# Editing a nanobody against a bacterial epimerase/dehydratase family protein

The target was a bacterial protein of the NAD-dependent epimerase/dehydratase family, possibly just one domain of it.

Target sequence: MGKQALIVGATGIVGTSLAEHLLTRGWEVSGLSRRPSDAIKGLVPIAADLLDPSGLRAALERVRPTHLFFATWSRHPTEAENIRVNGAILRNLLDVLRPKESIEHFALVTGLKHYIGPFEA

Starting nanobody: QVQLVESGGGLVQAGGSLRLSCAASGNTRNILRVGWYRQTPGSQRELVATIGGNLRPNAGNTNYVDSVKGRFTISGDNAKNTVYLQMSSLKPEDTAVYYCNLRWVDVERFVSYEYWGQGTQVTVSS

A model of the two together, with the target as the first chain:
């Protein structure tokens, strides 16, 4: 089985860089965002609202990633809201993807690692 | 956190069979995959077989290294959080320490974890 990445937030700075890197390494790469771009040659764009579970299910029907990269972070006035909203997004994604049983790896990919840290202890 | 305990290893003659078990305890929600790996001294751990997180084998959720296809079967019991490796037609080349590996996602912390058991020795004599 080849390596198939699904990058959530593939149009952001981090997501774009990751997509380009994986494509040069021979990966199949899909990029999920509300308004996908065709600027990255070889990237398969997928459009969906991350807070719409039925829309996500439809958009990801034929996607069986081995690697899920969470390369987006919705920002809100409090850290509690950030975690609640981004947690809902991740839960929506896993509800669609985990039953497919293809995922081998999950990673949060941000330049803001510090924002995730306060909940590690 | 998750703890893994392997069992079922031992000494067996070539052509024989063994069934390895890997029991997972603790918070096992959101398991992505469970696998068996093996290692001989001086070598890196080699993937042997994997199964998807619901622990029910099917063609789309299991993988085997070529050298064990047709001889080894990975399966699971979701109610017991246990994964098995049924090994048949064993060869001396299958001699190794066998390790259980589990990958798990904590949705609230946005991290994944990888857990390894302590390993169980399988020795196949000629």
């Amino acid at each position: 089985m080849g390596k198939q990445a699904l990058i959530v937030g593939a149009t952001g700075i981090v997501g774009t860089s990751l997509a380009e890197h994986l494509l040069t390494r021979g990966w199949e790469v899909s990029g999920l965002s509300r308004r996908p771009s065709d600027a990255i040659k070889g990237l398969v764009p997928i459009a969906a609202d991350l807070l719409d579970p039925s829309g996500l299910r439809a958009a990801l029907e034929r996607v069986r990633p081995t690697h899920l990269f969470f390369a987006t972070w919705s920002r809100h006035p409090t850290e509690a809201e950030n975690i609640r909203v981004n947690g809902a997004i991740l839960r929506n994604l896993l509800d669609v993807l985990r039953p497919k049983e293809s995922i081998e790896h999950f990673a949060l990919v941000t330049g803001l690692k510090h924002y995730i840290g306060p909940f590690e202890a | 956190q998750v703890q893994l305990v392997e069992s079922g290893g031992g000494l067996v003659q070539a052509g024989g069979s063994l069934r390895l078990s890997c029991a997972a305890s603790g918070n096992t929600r959101n398991i992505l995959r469970v696998g068996w790996y093996r290692q001989t001294p001086g070598s890196q751990r080699e993937l042997v077989a994997t199964i998807g997180g619901n622990l029910r084998p099917n063609a789309g959720n299991t993988n085997y290294v070529d050298s064990v296809k047709g001889r080894f079967t990975i399966s699971g019991d979701n109610a017991k959080n246990t994964v098995y490796l049924q090994m048949s037609s064993l060869k001396p080349e299958d001699t190794a320490v066998y390790y259980c590996n589990l990958r798990w996602v904590d949705v609230e912390r946005f991290v994944s974890y990888e857990y390894w058991g302590q390993g169980t020795q399988v020795t196949v004599s000629s």

The site on the target included a helix face (I83 to R98), the following loop (E101 to E104) and a strand carrying H105, F106 and L108. Numbering is sequential along each chain and follows no antibody scheme. None of these nanobodies was made or assayed, so all structures and outcomes are computed. Each step edited the running best, initially the starting nanobody.

## Step 1: N30->W

Binder N30, in CDR1, only grazed target R98. Tryptophan here was computed to be favorable and was carried forward. Its ring lay against target R91, L94 and R98, while binder R29 gained a salt bridge to target D95 and a backbone hydrogen bond to R98. Covering more of the helix probably helped in this background.

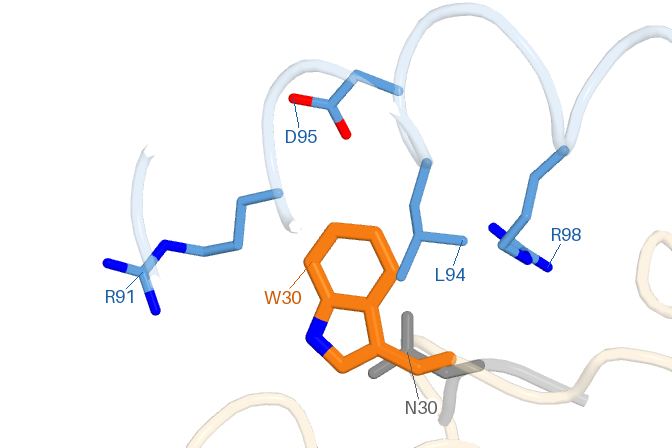
N30->W beside target R91, L94, D95 and R98, with the old side chain gray, the new one orange and target residues blue. Each close-up shows one of several predicted models, with close polar atoms joined by dashes; only those that persist from model to model count as bonds in the text.

## Step 2: V107->A

In CDR3, binder V107 rested on target L90 and R91. Trimming it to alanine was predicted to be harmful, so valine stayed. Alanine reached only L90, and hydrogen bonds around target E101 rearranged. A lone methyl group was probably too small to cover this part of the helix.

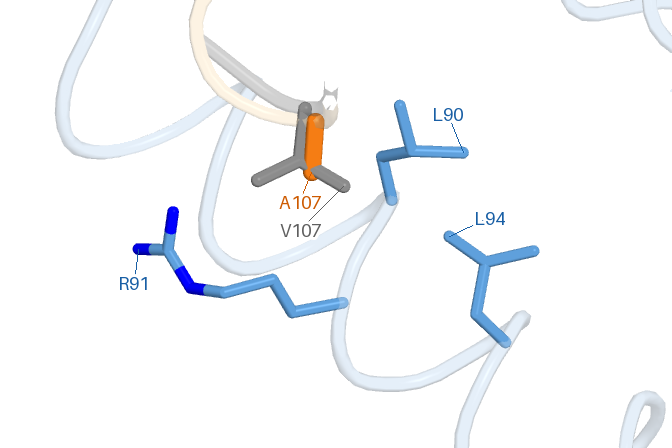
V107->A with target L90, R91 and L94.

## Step 3: L32->Y and F110->I

Binder L32 in CDR1 touched target I103 and H105, while binder F110 in CDR3 spanned target F70, W73, I83, N86, G87, L90 and L108. The pair of edits was computed to be strongly favorable, and both joined the running best.

The nanobody shifted its seat. Y32 lay along target I103 through F106 and hydrogen-bonded to the F106 backbone, while I110 kept target W73, I83, N86 and G87. Binder R33, G53 and N54 gained hydrogen bonds involving backbone atoms with target E101, though N54 lost its side-chain bond. Tyrosine plausibly suits a strand edge by offering both a ring and a hydroxyl, but neither edit was tried alone.

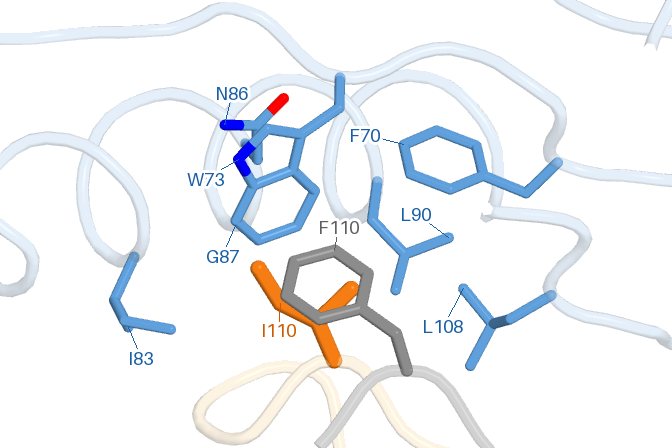
F110->I among target F70, W73, I83, N86, G87, L90 and L108.

## Step 4: W30->N

Binder W30 now leaned on target R91 and L94. Restoring asparagine was predicted to be harmless but no improvement, so tryptophan remained. N30 touched target L94 and R98, and the losses included binder R29's salt bridge. Apparently neither the large ring nor that bridge mattered much in the shifted pose.

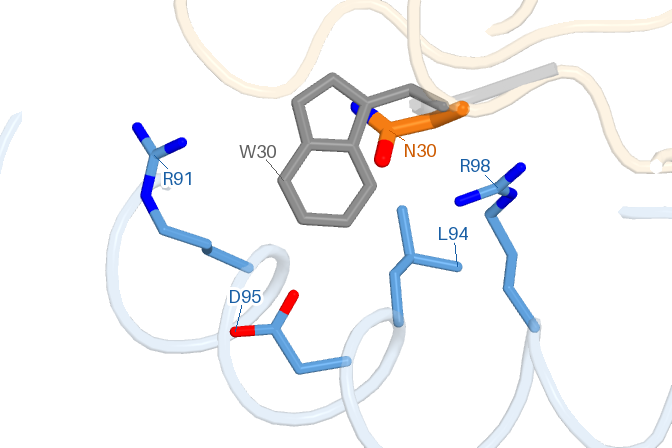
W30->N near target R91, L94, D95 and R98.

## Step 5: I31->Q and Y32->W

The backbone of binder I31 hydrogen-bonded to target R98, and binder Y32 lined target I103 through F106. Together these edits were predicted to be very harmful and were dropped. No reliable binding arrangement emerged. Tryptophan may have been too bulky for the tyrosine's place, although the glutamine could also have been responsible.

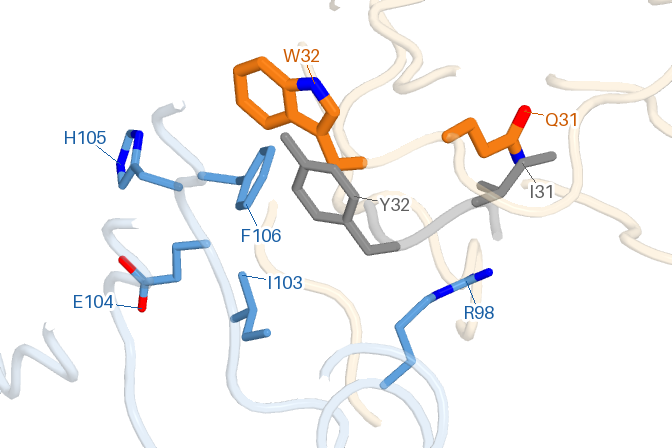
I31->Q and Y32->W with target R98 and I103 through F106.

## Step 6: V111->E

Binder V111, in CDR3, made only glancing contact with target L108. Glutamate was computed to be neutral and was not adopted. It was just as peripheral, which suggests that its charge could stay in water.

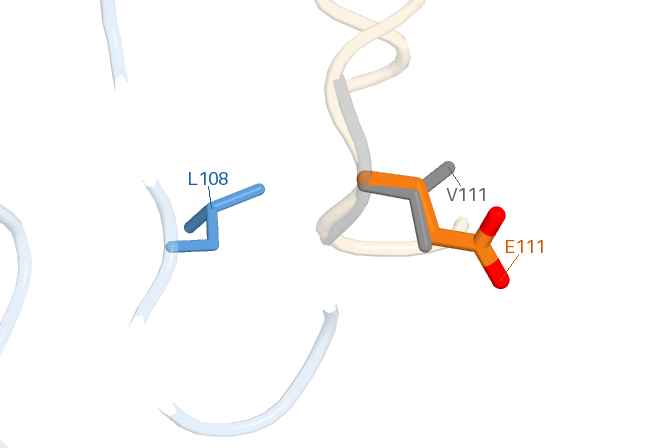
V111->E next to target L108.

## Step 7: N54->I

In CDR2, binder N54 sat against target E101 and hydrogen-bonded to it through its own backbone. Isoleucine was computed to be strongly unfavorable and was discarded. The nanobody could no longer be placed with confidence. Asparagine readily adopts turn conformations that beta-branched residues resist, so the loop's shape may have suffered.

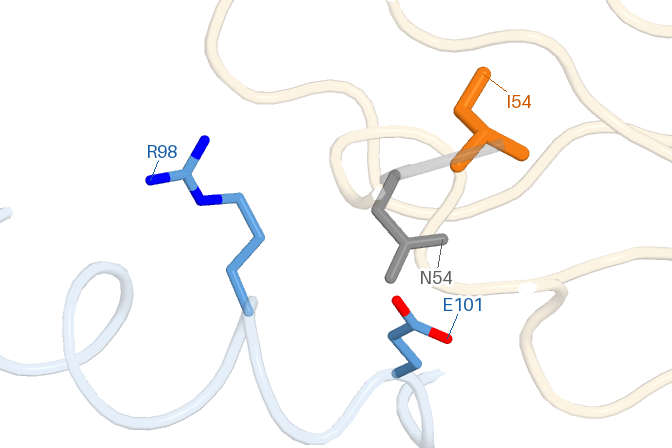
N54->I with target R98 and E101.

## Step 8: G52->S and V107->T

Binder G52 in CDR2 brushed target E101, and binder V107 covered target L90 and R91. This combination was predicted to be very harmful, and neither edit was kept. T107 retained valine's contacts. S52 met target E104 and bonded to its backbone, but binder R33 and G53 lost hydrogen bonds to target E101, and G53 another to R98. Crowding at 52 or polarity at 107 could explain the cost.

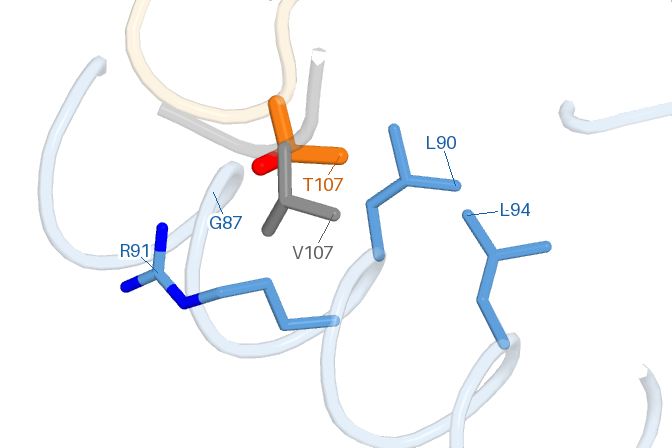
V107->T against target G87, L90, R91 and L94.

## Step 9: W30->S and L55->F

Binder W30 lay on target R91 and L94, whereas binder L55 in CDR2 hardly reached target E101. The two edits were computed to be unfavorable and were set aside. S30 only skimmed target R98, F55 found no lasting partner, and binder R29 lost its salt bridge. Reduced helix coverage may have contributed, but the phenylalanine's effect could not be separated.

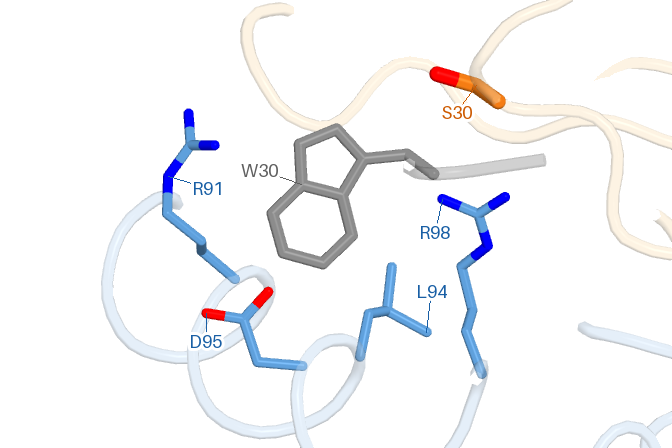
W30->S near target R91, L94, D95 and R98.

## Step 10: Y32->N

Binder Y32 covered target I103 through F106 and bonded to the F106 backbone. Asparagine was predicted to be very harmful, so tyrosine stayed. The variant had no dependable pose, probably because a short amide could supply neither the ring's surface nor the hydroxyl's reach.

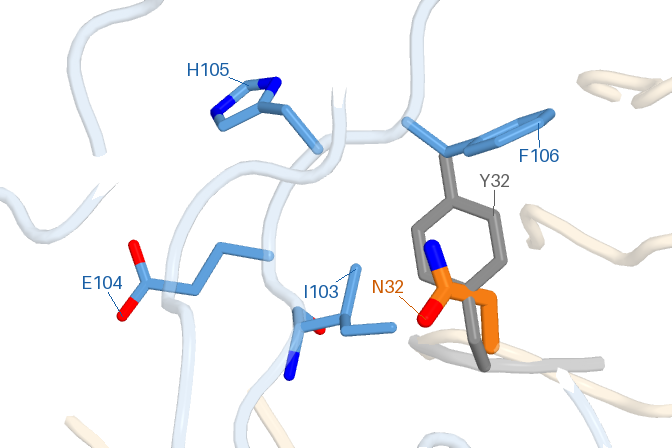
Y32->N, overlaid on the earlier pose, with target I103 through F106.

## Step 11: R103->L

From CDR3, binder R103 hydrogen-bonded to the backbone of target E104. The change to leucine was computed to be strongly unfavorable and was rejected. The complex became uncertain. Leucine's side chain cannot donate that bond, and losing a positive charge near an acidic loop may have added to the penalty.

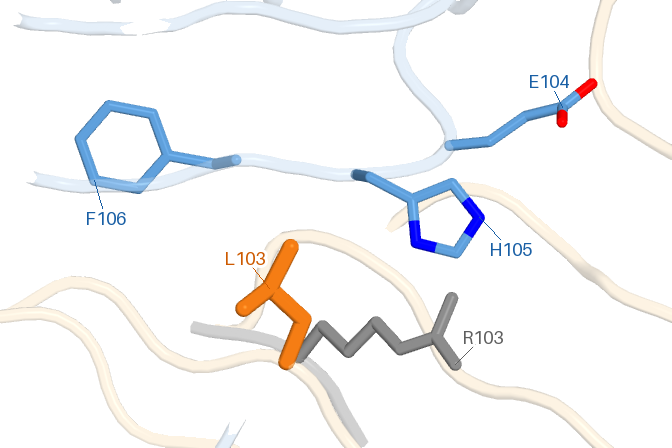
R103->L beside target E104, H105 and F106.

## Step 12: R33->T

Binder R33, in CDR1, bonded to the backbones of target E101 and I103 and lay against E104. Threonine was predicted to be very harmful and was not kept. No trustworthy pose remained, and the side chain was likely too short to bridge those backbone groups.

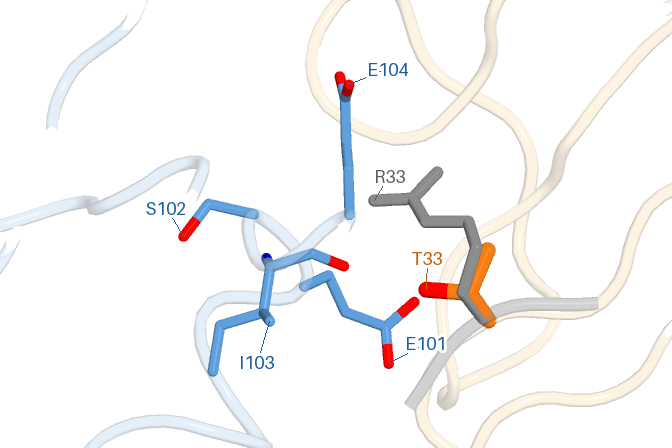
R33->T, overlaid on the earlier pose, with target E101 through E104.

## Step 13: N54->R

Binder N54 contacted target E101 through packing and a backbone hydrogen bond. Arginine was computed to be unfavorable, leaving the running best unchanged. It kept both contacts, and also touched target P99 and bonded to its backbone. These contacts did not explain the decline, though a loop preference for asparagine would fit both this result and step 7.

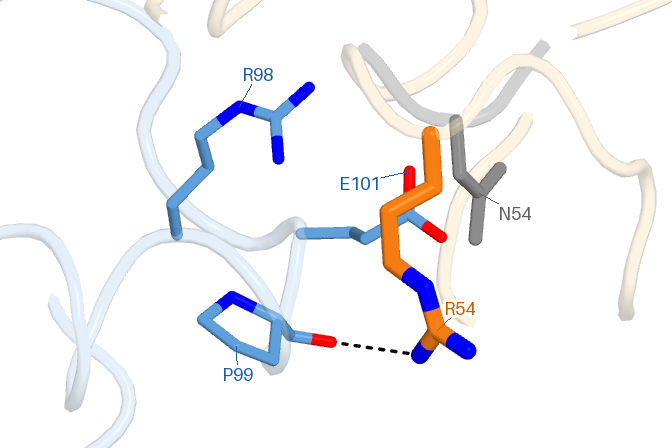
N54->R with target R98, P99 and E101.

## Step 14: R33->Y

Tyrosine replaced binder R33, which bridged the backbones of target E101 and I103. The edit was predicted to be very harmful and was dropped. As with threonine, no convincing complex formed, suggesting that size could not substitute for arginine's charged, hydrogen-donating tip.

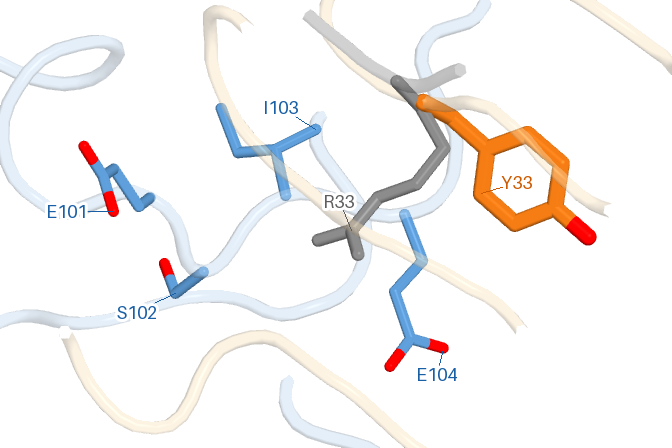
R33->Y beside target E101 through E104.

## Step 15: R29->Y

Binder R29, in CDR1, formed a salt bridge with target D95 and a backbone hydrogen bond to R98. Tyrosine was computed to be strongly unfavorable, so arginine remained. Y29 touched target R91 and L94 and bonded to D95, but the nanobody moved. Binder W30 slid from target R91 to R98, I103 and F106, binder I31 lost its bond to R98, and binder Y32 left I103. The new local contacts apparently came at their neighbors' expense.

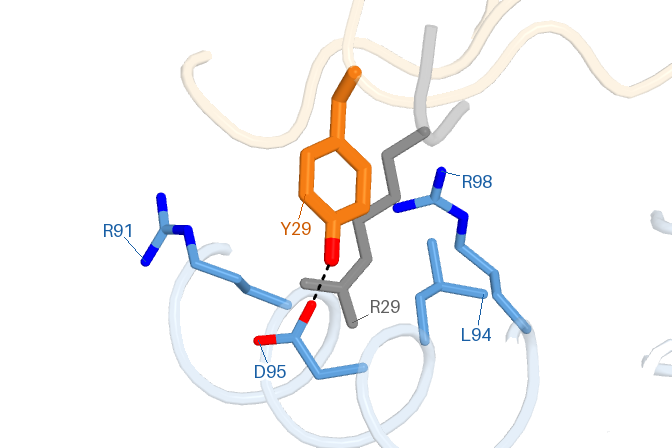
R29->Y near target R91, L94, D95 and R98, with the old binder overlaid on the new pose.

## Step 16: W30->Y

Binder W30, resting on target R91 and L94, was exchanged for tyrosine. This was predicted to be harmless, with no gain, and tryptophan stayed. Y30 touched target L94 and hydrogen-bonded to D95, perhaps offsetting the loss of binder R29's salt bridge and of backbone bonds to target R98.

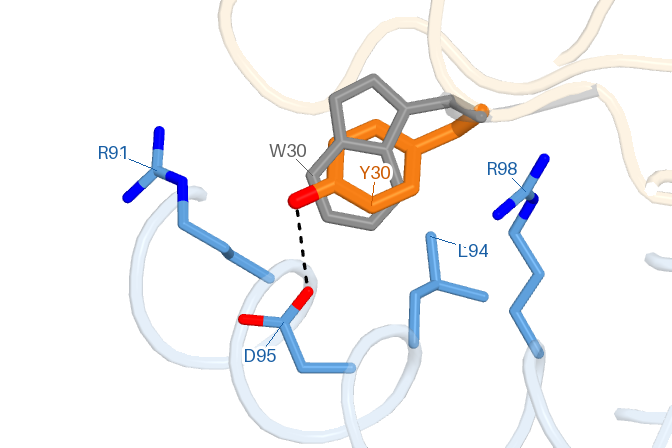
W30->Y with target R91, L94, D95 and R98.

## Step 17: W104->G

Binder W104, in CDR3, had no persistent contact with the target. Glycine was predicted to be helpful and entered the running best. It made no steady contact either. Binder framework residue N63 gained a hydrogen bond to target E104, while binder G53 and S112 lost theirs to target R98 and F106, respectively. CDR3 may have settled more easily, but the contacts offered no clear explanation.

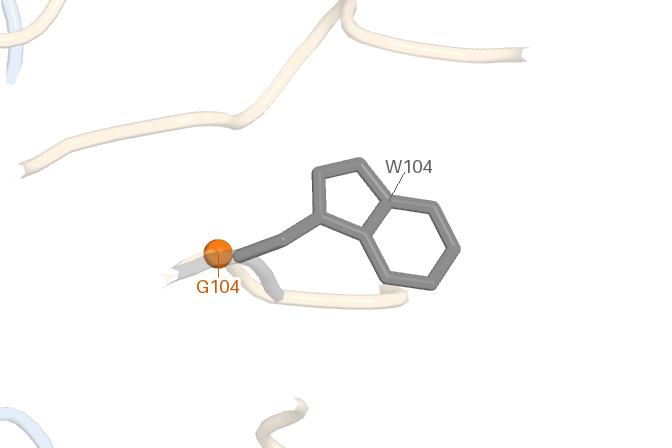
W104->G, with no target residue close enough to be drawn.

## Step 18: G53->F and S112->Y

Binder G53 in CDR2 bonded through its backbone to target E101, and binder S112 in CDR3 touched target F106. The pair was computed to be strongly unfavorable and was discarded. F53 reached target R98, P99 and E101, and Y112 reached target F106, L108, G117 and P118. However, binder Y32 lost contact with target E104, and binder R33 and N54 lost hydrogen bonds to target I103 and E101. One or both rings probably displaced these interactions.

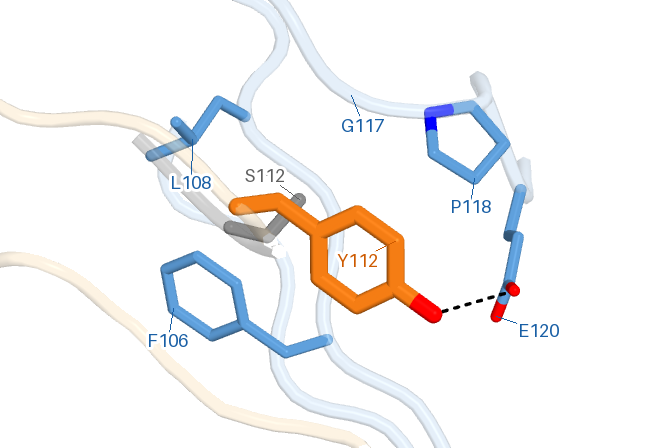
S112->Y with target F106, L108, G117, P118 and E120.

## What this target wants from a binder

The overall best design carried N30->W, L32->Y, F110->I and W104->G. It was computed to be far more favorable than the start, with a confidently modelled interface.

Final nanobody: QVQLVESGGGLVQAGGSLRLSCAASGNTRWIYRVGWYRQTPGSQRELVATIGGNLRPNAGNTNYVDSVKGRFTISGDNAKNTVYLQMSSLKPEDTAVYYCNLRGVDVERIVSYEYWGQGTQVTVSS

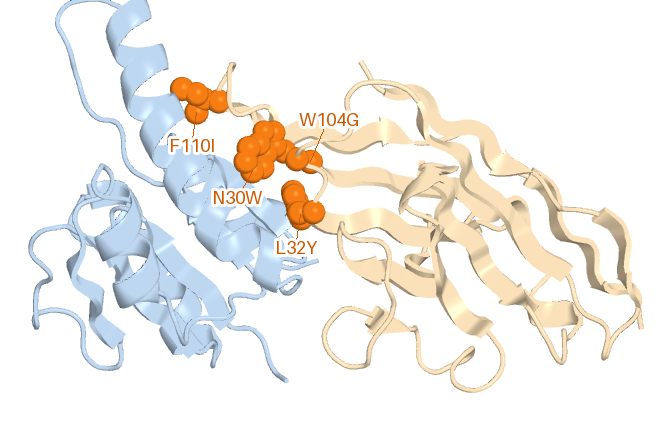
The final complex, with the target pale blue, the binder pale orange and side chains that differ from the start as orange spheres.

The predictions favored side chains able to hydrogen-bond to the target's backbone from E101 to F106: tyrosine at binder position 32 and arginines at 33 and 103. Beside target E101, they favored a compact CDR2 with G52, G53 and N54, although the glycines were only changed in paired edits.

Along the target helix, they preferred valine to alanine at binder 107 and arginine to tyrosine at 29. Isoleucine at 110 was supported only together with Y32. Binder position 30 accepted tryptophan, tyrosine or asparagine in the later pose, 111 tolerated a charge, and 104 did better as glycine.

The predictions argued against shortening or swapping the backbone-binding side chains, and against adding bulk that unseated them. Several variants gained contacts at the edited position and were still predicted to bind less well.